The binder covers a surface of a PilZ domain-containing protein from Gammaproteobacteria where loops and strands present leucine, isoleucine and proline side chains beside a short acidic helix. The binder is an antibody Fv, numbered sequentially along each chain. Its residues carry the label VH or VL, and unlabelled residues are the target's. All structures and binding effects described here are computed rather than measured.

Target sequence: MNDFSEKRSFYRMAVNGPVKFRVNGDSAVSTGSVLNLSSSGLLIASEQEVPVNSSMTVQITPTQAITPPLTAQVEVVRNEPDSSVGNRIACRIIKLLADDEAGPGFP

Starting design: VH: QVQLVQSGAELKKPGSSVKVSCKASGYTFTSYYINWVKQAPGQGLEWIGRINPGNGKTHYNQDFKDKATLTVDKSTNTAYMELSSLRSEDTAVYYCARERSNFLADWGQGTLVTVSS VL: DIQMTQSPSTLSASVGDRVTITCKASENIIIVLSWYQQKPGKAPKLLIYGADTLATGVPSRFSGSGSGTDFTLTISSLQPDDFATYYCGQSFYYPFTFGQGTKVEVK

Folding the sequences together gives this model.
């Protein structure tokens, strides 16, 4: 039996992996990576700058096989330039979407 | 309309195996995971695993990794679950369910597997 | 594995009552939580996904709320068709796990 502390460490690992996103109303799909995912929000690294208050659809594909892919509607609460990753985009998660709720041409 | 129709009830002896089928209709079979769920008599729901019918990729609950094998036949739009080395605690209703992203949207009617010693 | 704990295990209610069922996750699952209804001899039926989104065809008297670890299913005015067992389920982490169920029965 796996000990309890090992399982809790597993669940506290940061979700990371590629993310695709589209500002709602736009046709372009941008790419980036997840820096952090928690109940309080989503932090994305991307070369694409995204204005604060933008509504976006995102799809996260975790690199580790501990979580399934996640599709969600989010709102950008902060965009901070970062010389190493382009932009650090902080998002609030609004609701979970099914894949067929993400709109035409997405992901 | 989405339908998942499962094979009929099975009565098996300990040590044998059983293969439960789940025939899908009303949607593009290869576009959605098929999940399998166990419900022992009078008990709650236990996730067995899921399979991507498009490429055969699986995710198993570790508790079922040596018990259950998930496969698909794309030509007949049918998912299969095989349970091996049957024991009395394998007695349960087994459901298949079509996943939409991360939730189980459409369920088969269930297949009772009874393992009688 | 994420443990899902429902309260109460059994609930006696009358037609017209407001019914509240809670579900607690042992780890943060954000909003990746679903509610299912099951009647004797029948398959479970999806009611709510993404914590608060009604599945197609589900009456508006059902609602869901919560995020992180604490979630609630509410039936605003219980109808005869609503006597059943209700399960919460999380699908943020593998393996997917369910609560133990809440049986809603006639008072």
């Amino acid at each position: 039996m796996n000990d309890f502390s090992e399982k809790r460490s597993f669940y506290r690992m940061a979700v990371n992996g590629p993310v695709k996103f589209r500002v709602n109303g736009d046709s372009a799909v941008s790419t980036g990576s997840v820096l952090n995912l928690s109940s309080s929000g989503l932090l994305i690294a991307s070369e694409q700058e995204v204005p604060v208050n933008s509504s976006m659809t995102v799809q996260i594909t975790p690199t580790q096989a501990i979580t399934p892919p996640l599709t969600a509607q989010v709102e950008v609460v902060r965009n901070e330039p970062d010389s190493s990753v382009g932009n650090r985009i902080a998002c609030r998660i609004i609701k979970l979407l099914a894949d067929d709720e993400a709109g035409p041409g997405f992901p | 309309q989405v339908q998942l129709v499962q094979s009929g009830a099975e009565l098996k002896k300990p040590g044998s195996s059983v293969k439960v089928s789940c025939k899908a209709s009303g949607y593009t079979f290869t576009s959605y995971y098929i999940n399998w769920v166990k419900q022992a008599p009078g008990q709650g729901l236990e996730w067995i695993g899921r399979i991507n019918p498009g490429n055969g990729k699986t995710h198993y609950n570790q508790d079922f990794k040596d018990k259950a094998t998930l496969t698909v036949d794309k030509s007949t739009n049918t998912a299969y679950m095989e349970l091996s080395s049957l024991r009395s605690e394998d007695t349960a209703v087994y459901y298949c369910a079509r996943e939409r992203s991360n939730f189980l949207a459409d369920w088969g009617q269930g297949t009772l597997v009874t393992v009688s010693s | 594995d994420i443990q899902m704990t429902q309260s109460p295990s059994t609930l006696s209610a009358s037609v017209g009552d407001r019914v509240t069922i809670t579900c607690k996750a042992s780890e943060n699952i954000i909003i990746v939580l679903s509610w299912y209804q099951q009647k004797p001899g029948k398959a479970p039926k999806l009611l709510i996904y993404g914590a608060d989104t009604l599945a197609t065809g589900v009456p508006s008297r059902f609602s869901g709320s919560g995020s992180g670890t604490d979630f609630t299913l509410t039936i605003s005015s219980l109808q005869p068709d609503d006597f059943a067992t209700y399960y919460c389920g999380q699908s943020f982490y593998y393996p997917f796990t369910f609560g133990q169920g809440t049986k809603v029965e006639v008072k």

The first design carries VL E27K in CDR-L1, where the glutamate forms a salt bridge with R8 and rests against Y11. With this mutation, binding is expected to stay about level with the starting design. The lysine finds no lasting partner, and VL D1, VL I2 and VL Y93 lose contacts with Y11, which suggests that this edge of the site contributes little. The mutation is not kept.

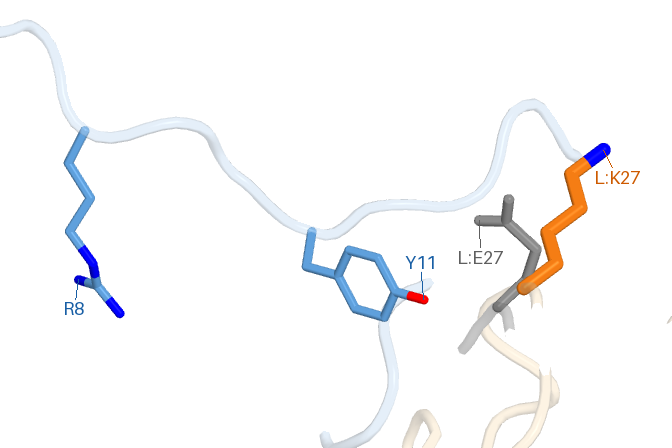
VL E27K near R8 and Y11, with the old side chain in gray, the new one in orange and target residues in blue. Throughout, dashed lines are the polar contacts of just the one model drawn; some don't hold up in repeat predictions, and the text doesn't count them.

VL Y93H replaces a CDR-L3 tyrosine that touches Y11 and T67 and hydrogen-bonds to the Y11 backbone. One would expect this variant to bind far more tightly than the starting design. The histidine lies against I66 and T67 and hydrogen-bonds to T67, while VL D1 and VL I2 let go of Y11. The smaller polar ring probably suits this loop better, and the mutation is carried forward.

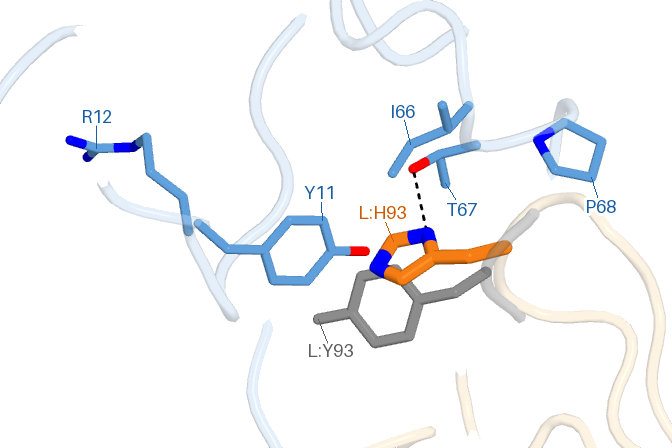
VL Y93H with Y11, I66 and T67.

In CDR-H3, VH N102M removes an asparagine that touches P68 and hydrogen-bonds to the P69 backbone. The variant is predicted to bind far less strongly than the best design so far. It cannot be placed reliably on the target, so its contacts are unknown. Methionine lacks the amide that donates the hydrogen bond, a likely reason for the loss.

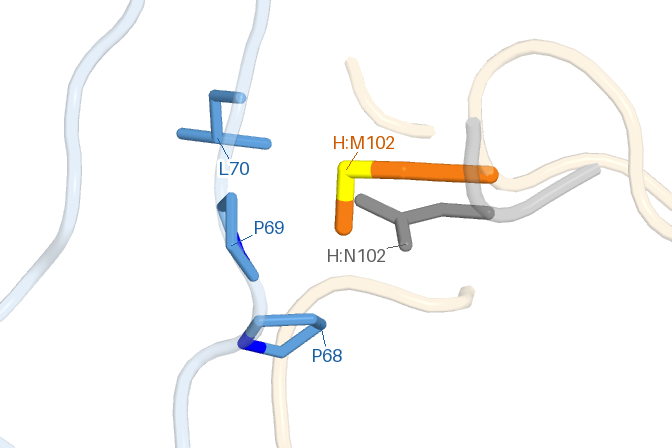
VH N102M, laid onto the earlier design's pose, with P68, P69 and L70.

The next design combines VL N28Y and VL Y94L. VL N28 only grazes M13, S38 and S39, whereas VL Y94 contacts I66 and P68 and shares a backbone hydrogen bond with I66. Carrying both mutations, the Fv is predicted to be a much weaker binder than the best design so far. No dependable pose emerges, and either the added bulk in CDR-L1 or the missing ring in CDR-L3 could be responsible.

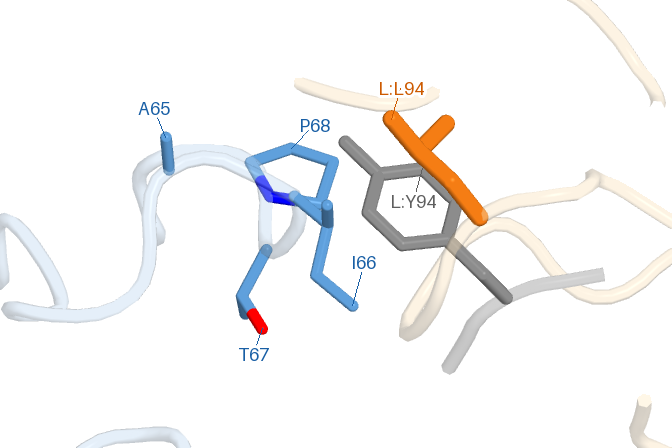
VL Y94L with A65, I66 and P68.

VH S101G removes a CDR-H3 serine that touches A98 and hydrogen-bonds to D99, including its backbone. The predicted result is an improvement on the best design so far. Glycine only brushes A98 and D99, so the contacts do not explain the gain, although extra backbone freedom may help the loop settle. The mutation is retained.

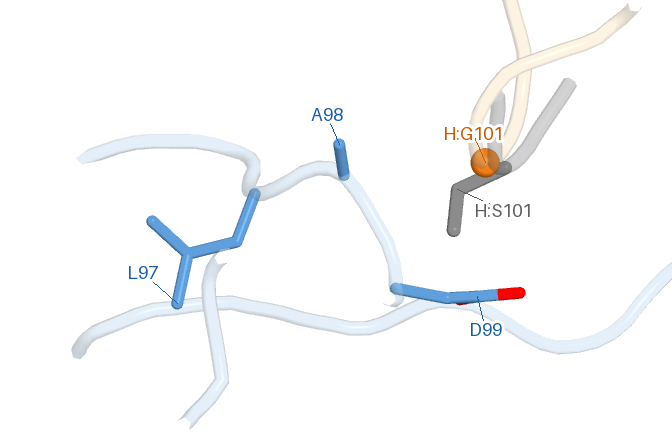
VH S101G with L97, A98 and D99.

VL I30N replaces a CDR-L1 isoleucine that lies against L37, S38 and S39. Binding is expected to decrease sharply relative to the best design so far. The bound arrangement becomes uncertain, plausibly because a polar amide is a poor partner for the nonpolar L37.

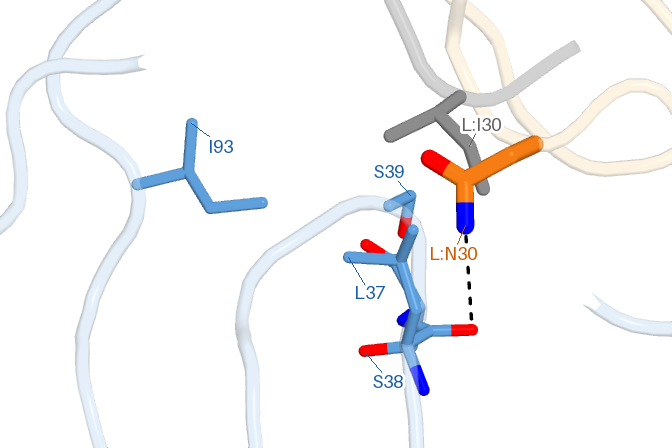
VL I30N with L37, S38 and S39.

VL V32I is next paired with VL Y94L. The valine contacts L70, and the tyrosine meets I66 and P68. One would expect this variant to bind much more weakly than the best design so far. VL I32 reaches both L70 and L96, and VL L94 keeps its contact and backbone bond with I66 but loses P68. VL F92 also loses L70, and VL I30 loses S39. Both designs with VL L94 fare badly, suggesting that a ring is needed against P68, but neither isolates that mutation.

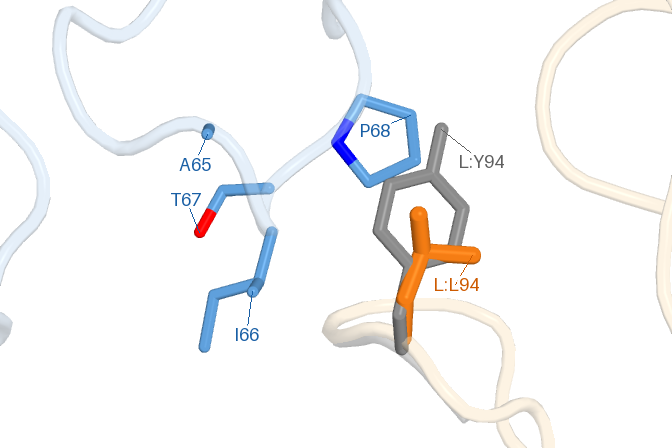
VL Y94L, from the design with VL V32I, beside I66 and P68.

Another design joins VL I30V, at the contact with L37, S38 and S39, to VL Y94F, at the contact with I66 and P68. In the prediction, it binds more strongly than the best design so far. The valine holds only L37, while the phenylalanine preserves I66, P68 and the backbone bond. The nonpolar contacts thus appear to matter more than the serine contacts or the tyrosine hydroxyl. Both mutations are kept, with their separate contributions unresolved.

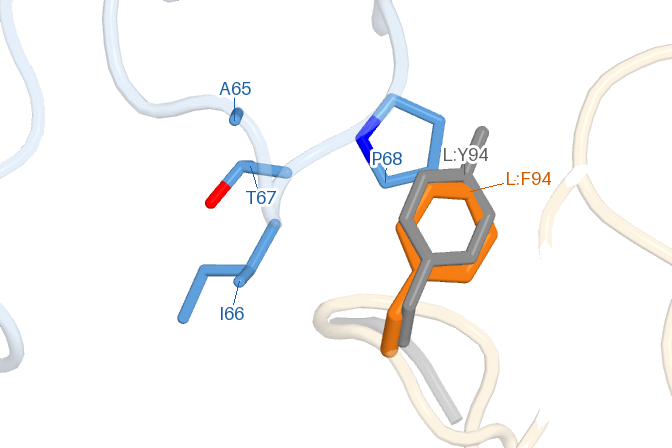
VL Y94F with A65, I66 and P68.

VL H93Y restores the original tyrosine in place of the histidine that touches I66 and T67 and hydrogen-bonds to T67. With this reversion, the Fv is predicted to be a far weaker binder than the best design so far. The tyrosine makes only glancing contact with those residues and loses the hydrogen bond, which supports a specific fit for histidine.

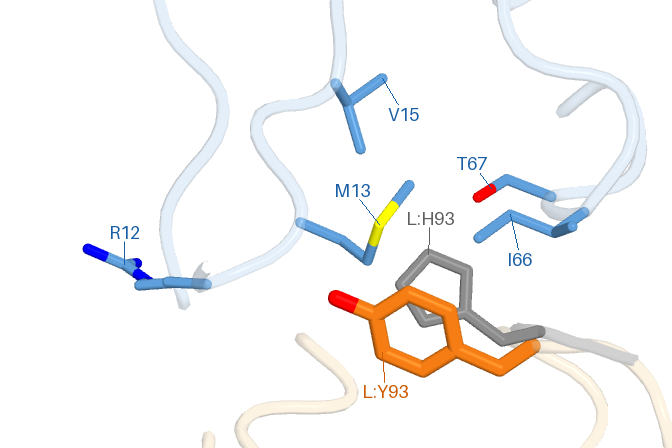
VL H93Y with M13, I66 and T67.

VL V32A shortens the CDR-L1 valine that contacts L70. The computed outcome is a regression from the best design so far. Alanine loses L70 and merely skims L96, and VL F92 loses T67, although VH N102 gains P68. A methyl group is probably too small to fill the space beside these leucines.

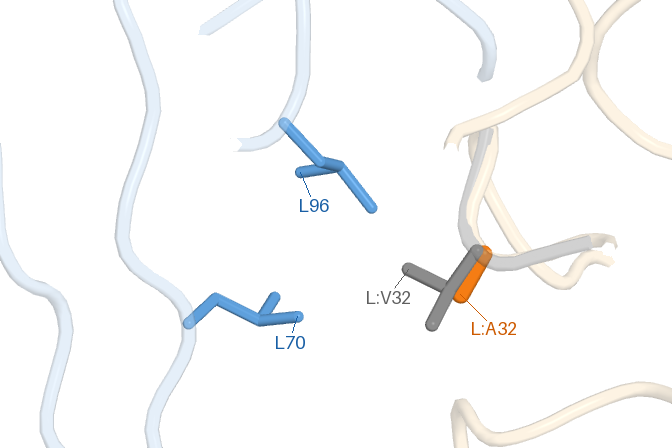
VL V32A with L70 and L96.

VH R100L and VH N102A alter CDR-H3 together. The arginine touches A98 and forms salt bridges with D100 and E101, and the asparagine bonds to the P69 backbone. Binding is expected to fall far below that of the best design so far. The variant has no reliable placement. Neither new side chain can make those polar interactions, and either loss could account for the result.

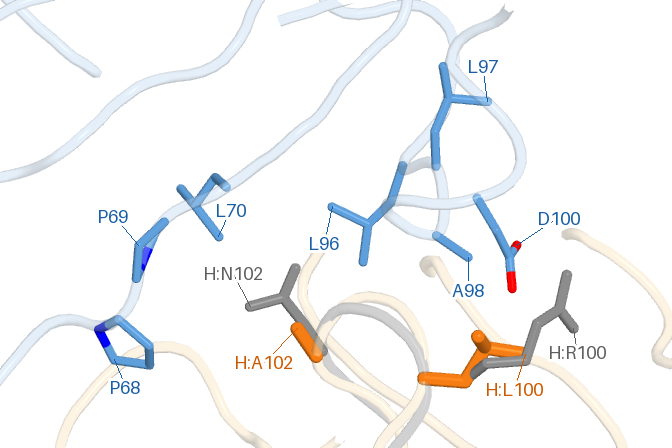
VH R100L and VH N102A, laid onto the earlier design's pose, with P69, A98 and D100.

VL Y49R, VL D52S and VL T53E change CDR-L2 and the adjoining framework. The framework tyrosine hydrogen-bonds to E101, the aspartate has no persistent contact, and the threonine grazes K95. One would expect this variant to bind more tightly than the best design so far. VL R49 forms a salt bridge with E101, VL S52 stays free of the target, and VL E53 brings a like charge close to E101. VH F103 shifts from A98 to L96, which VL V32 also gains. The salt bridge may outweigh the repulsion, but no mutation is isolated, and all three are carried forward.

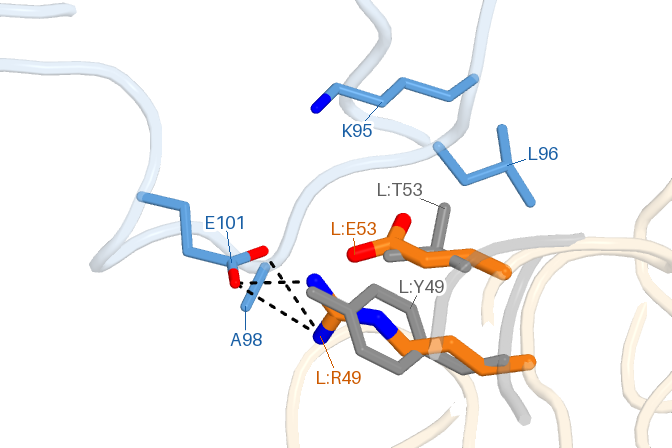
VL Y49R and VL T53E with K95, L96 and E101.

The following design carries VL R49Q, VL S91D and VL F94D. These replace the arginine paired with E101, a CDR-L3 serine at the fringe of P68, and the phenylalanine against I66 and P68. It is predicted to bind far less strongly than the best design so far. Its position on the target is unresolved. Losing the salt bridge and placing carboxylates beside a nonpolar loop are both plausible causes.

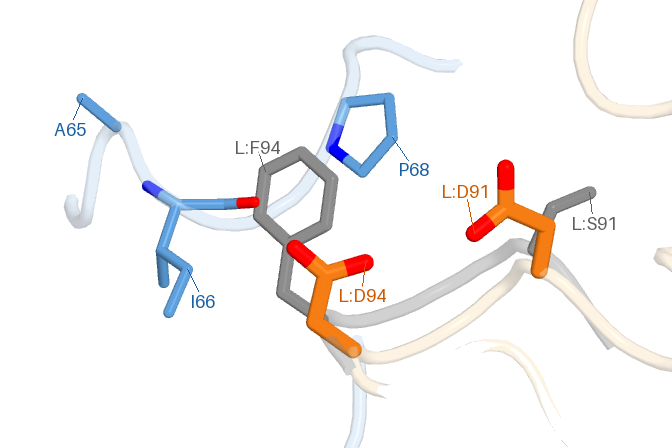
VL F94D and VL S91D with A65, I66 and P68.

VL F92I and VL F96Y change two CDR-L3 rings, the first spanning V15, L37, T67 and L70 and the second resting on P68. Carrying them, the Fv is predicted to be a weaker binder than the best design so far. The isoleucine only brushes I66, T67 and P68, and the tyrosine has little contact with P68. VL H93 trades I66 for M13, and VL V30 gains S38. Reduced hydrophobic coverage probably explains the decline, though the two mutations cannot be separated.

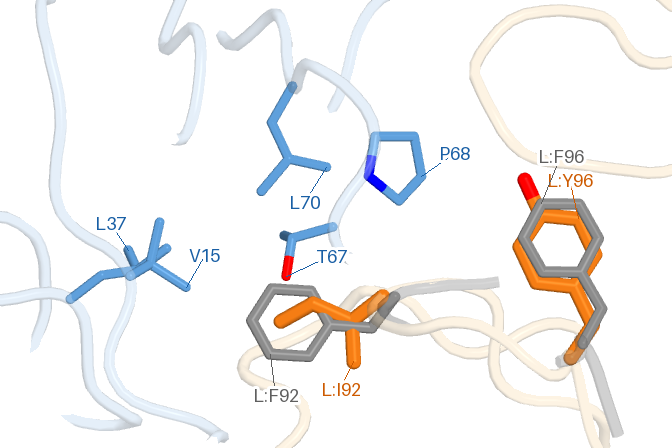
VL F92I and VL F96Y with V15, L37, P68 and L70.

VH R100N and VH N102I replace the arginine that touches A98 and pairs with D100 and E101, and the asparagine bonded to the P69 backbone. The predicted result is a large regression from the best design so far. VH N100 and VH G101 hydrogen-bond to D99, and VH I102 touches P68. However, the arginine's salt bridges, the P69 bond and a hydrogen bond from VH Y32 to D100 all disappear. The new contacts seem to compensate poorly, even though VL E53 no longer sits close to E101.

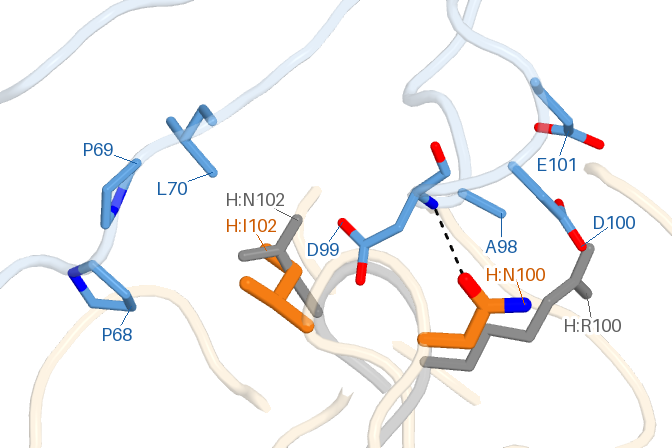
VH R100N and VH N102I with P68, P69, D99, D100 and E101.

The best design overall carries VH S101G with VL I30V, Y49R, D52S, T53E, Y93H and Y94F. It is predicted to bind far more strongly than the starting design, and its interface is modelled with confidence.

Final design: VH: QVQLVQSGAELKKPGSSVKVSCKASGYTFTSYYINWVKQAPGQGLEWIGRINPGNGKTHYNQDFKDKATLTVDKSTNTAYMELSSLRSEDTAVYYCARERGNFLADWGQGTLVTVSS VL: DIQMTQSPSTLSASVGDRVTITCKASENIVIVLSWYQQKPGKAPKLLIRGASELATGVPSRFSGSGSGTDFTLTISSLQPDDFATYYCGQSFHFPFTFGQGTKVEVK

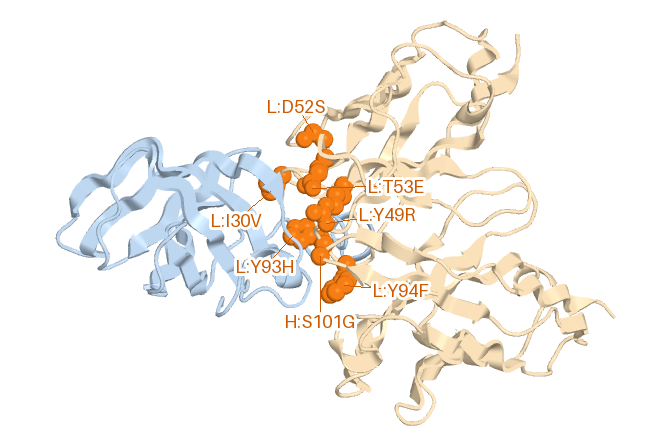
The final complex, with the target in pale blue, the binder in pale orange and the side chains that differ from the start as orange spheres.

The predictions favor a binder that covers the target's nonpolar surface and adds a few well-placed polar contacts. Along the I66–P69 loop, they favor histidine at VL 93 for T67, phenylalanine at VL 94 and VL 96 against P68, and asparagine at VH 102 for the P69 backbone. The patch formed by L37, L70 and L96 suits valine at VL 30 and VL 32 and phenylalanine at VL 92, with support from VL I31 and VH F103. The acidic D100 and E101 suit arginine at VH 100 and VL 49, although these positions and several of the rings are tested only in combinations. Glycine is preferred at VH 101, and the contacts with R8 and Y11 appear dispensable. The predictions argue against tyrosine at VL 93, asparagine at VL 30, alanine at VL 32, nonaromatic residues at VL 92 and VL 94, and nonpolar replacements at VH 102.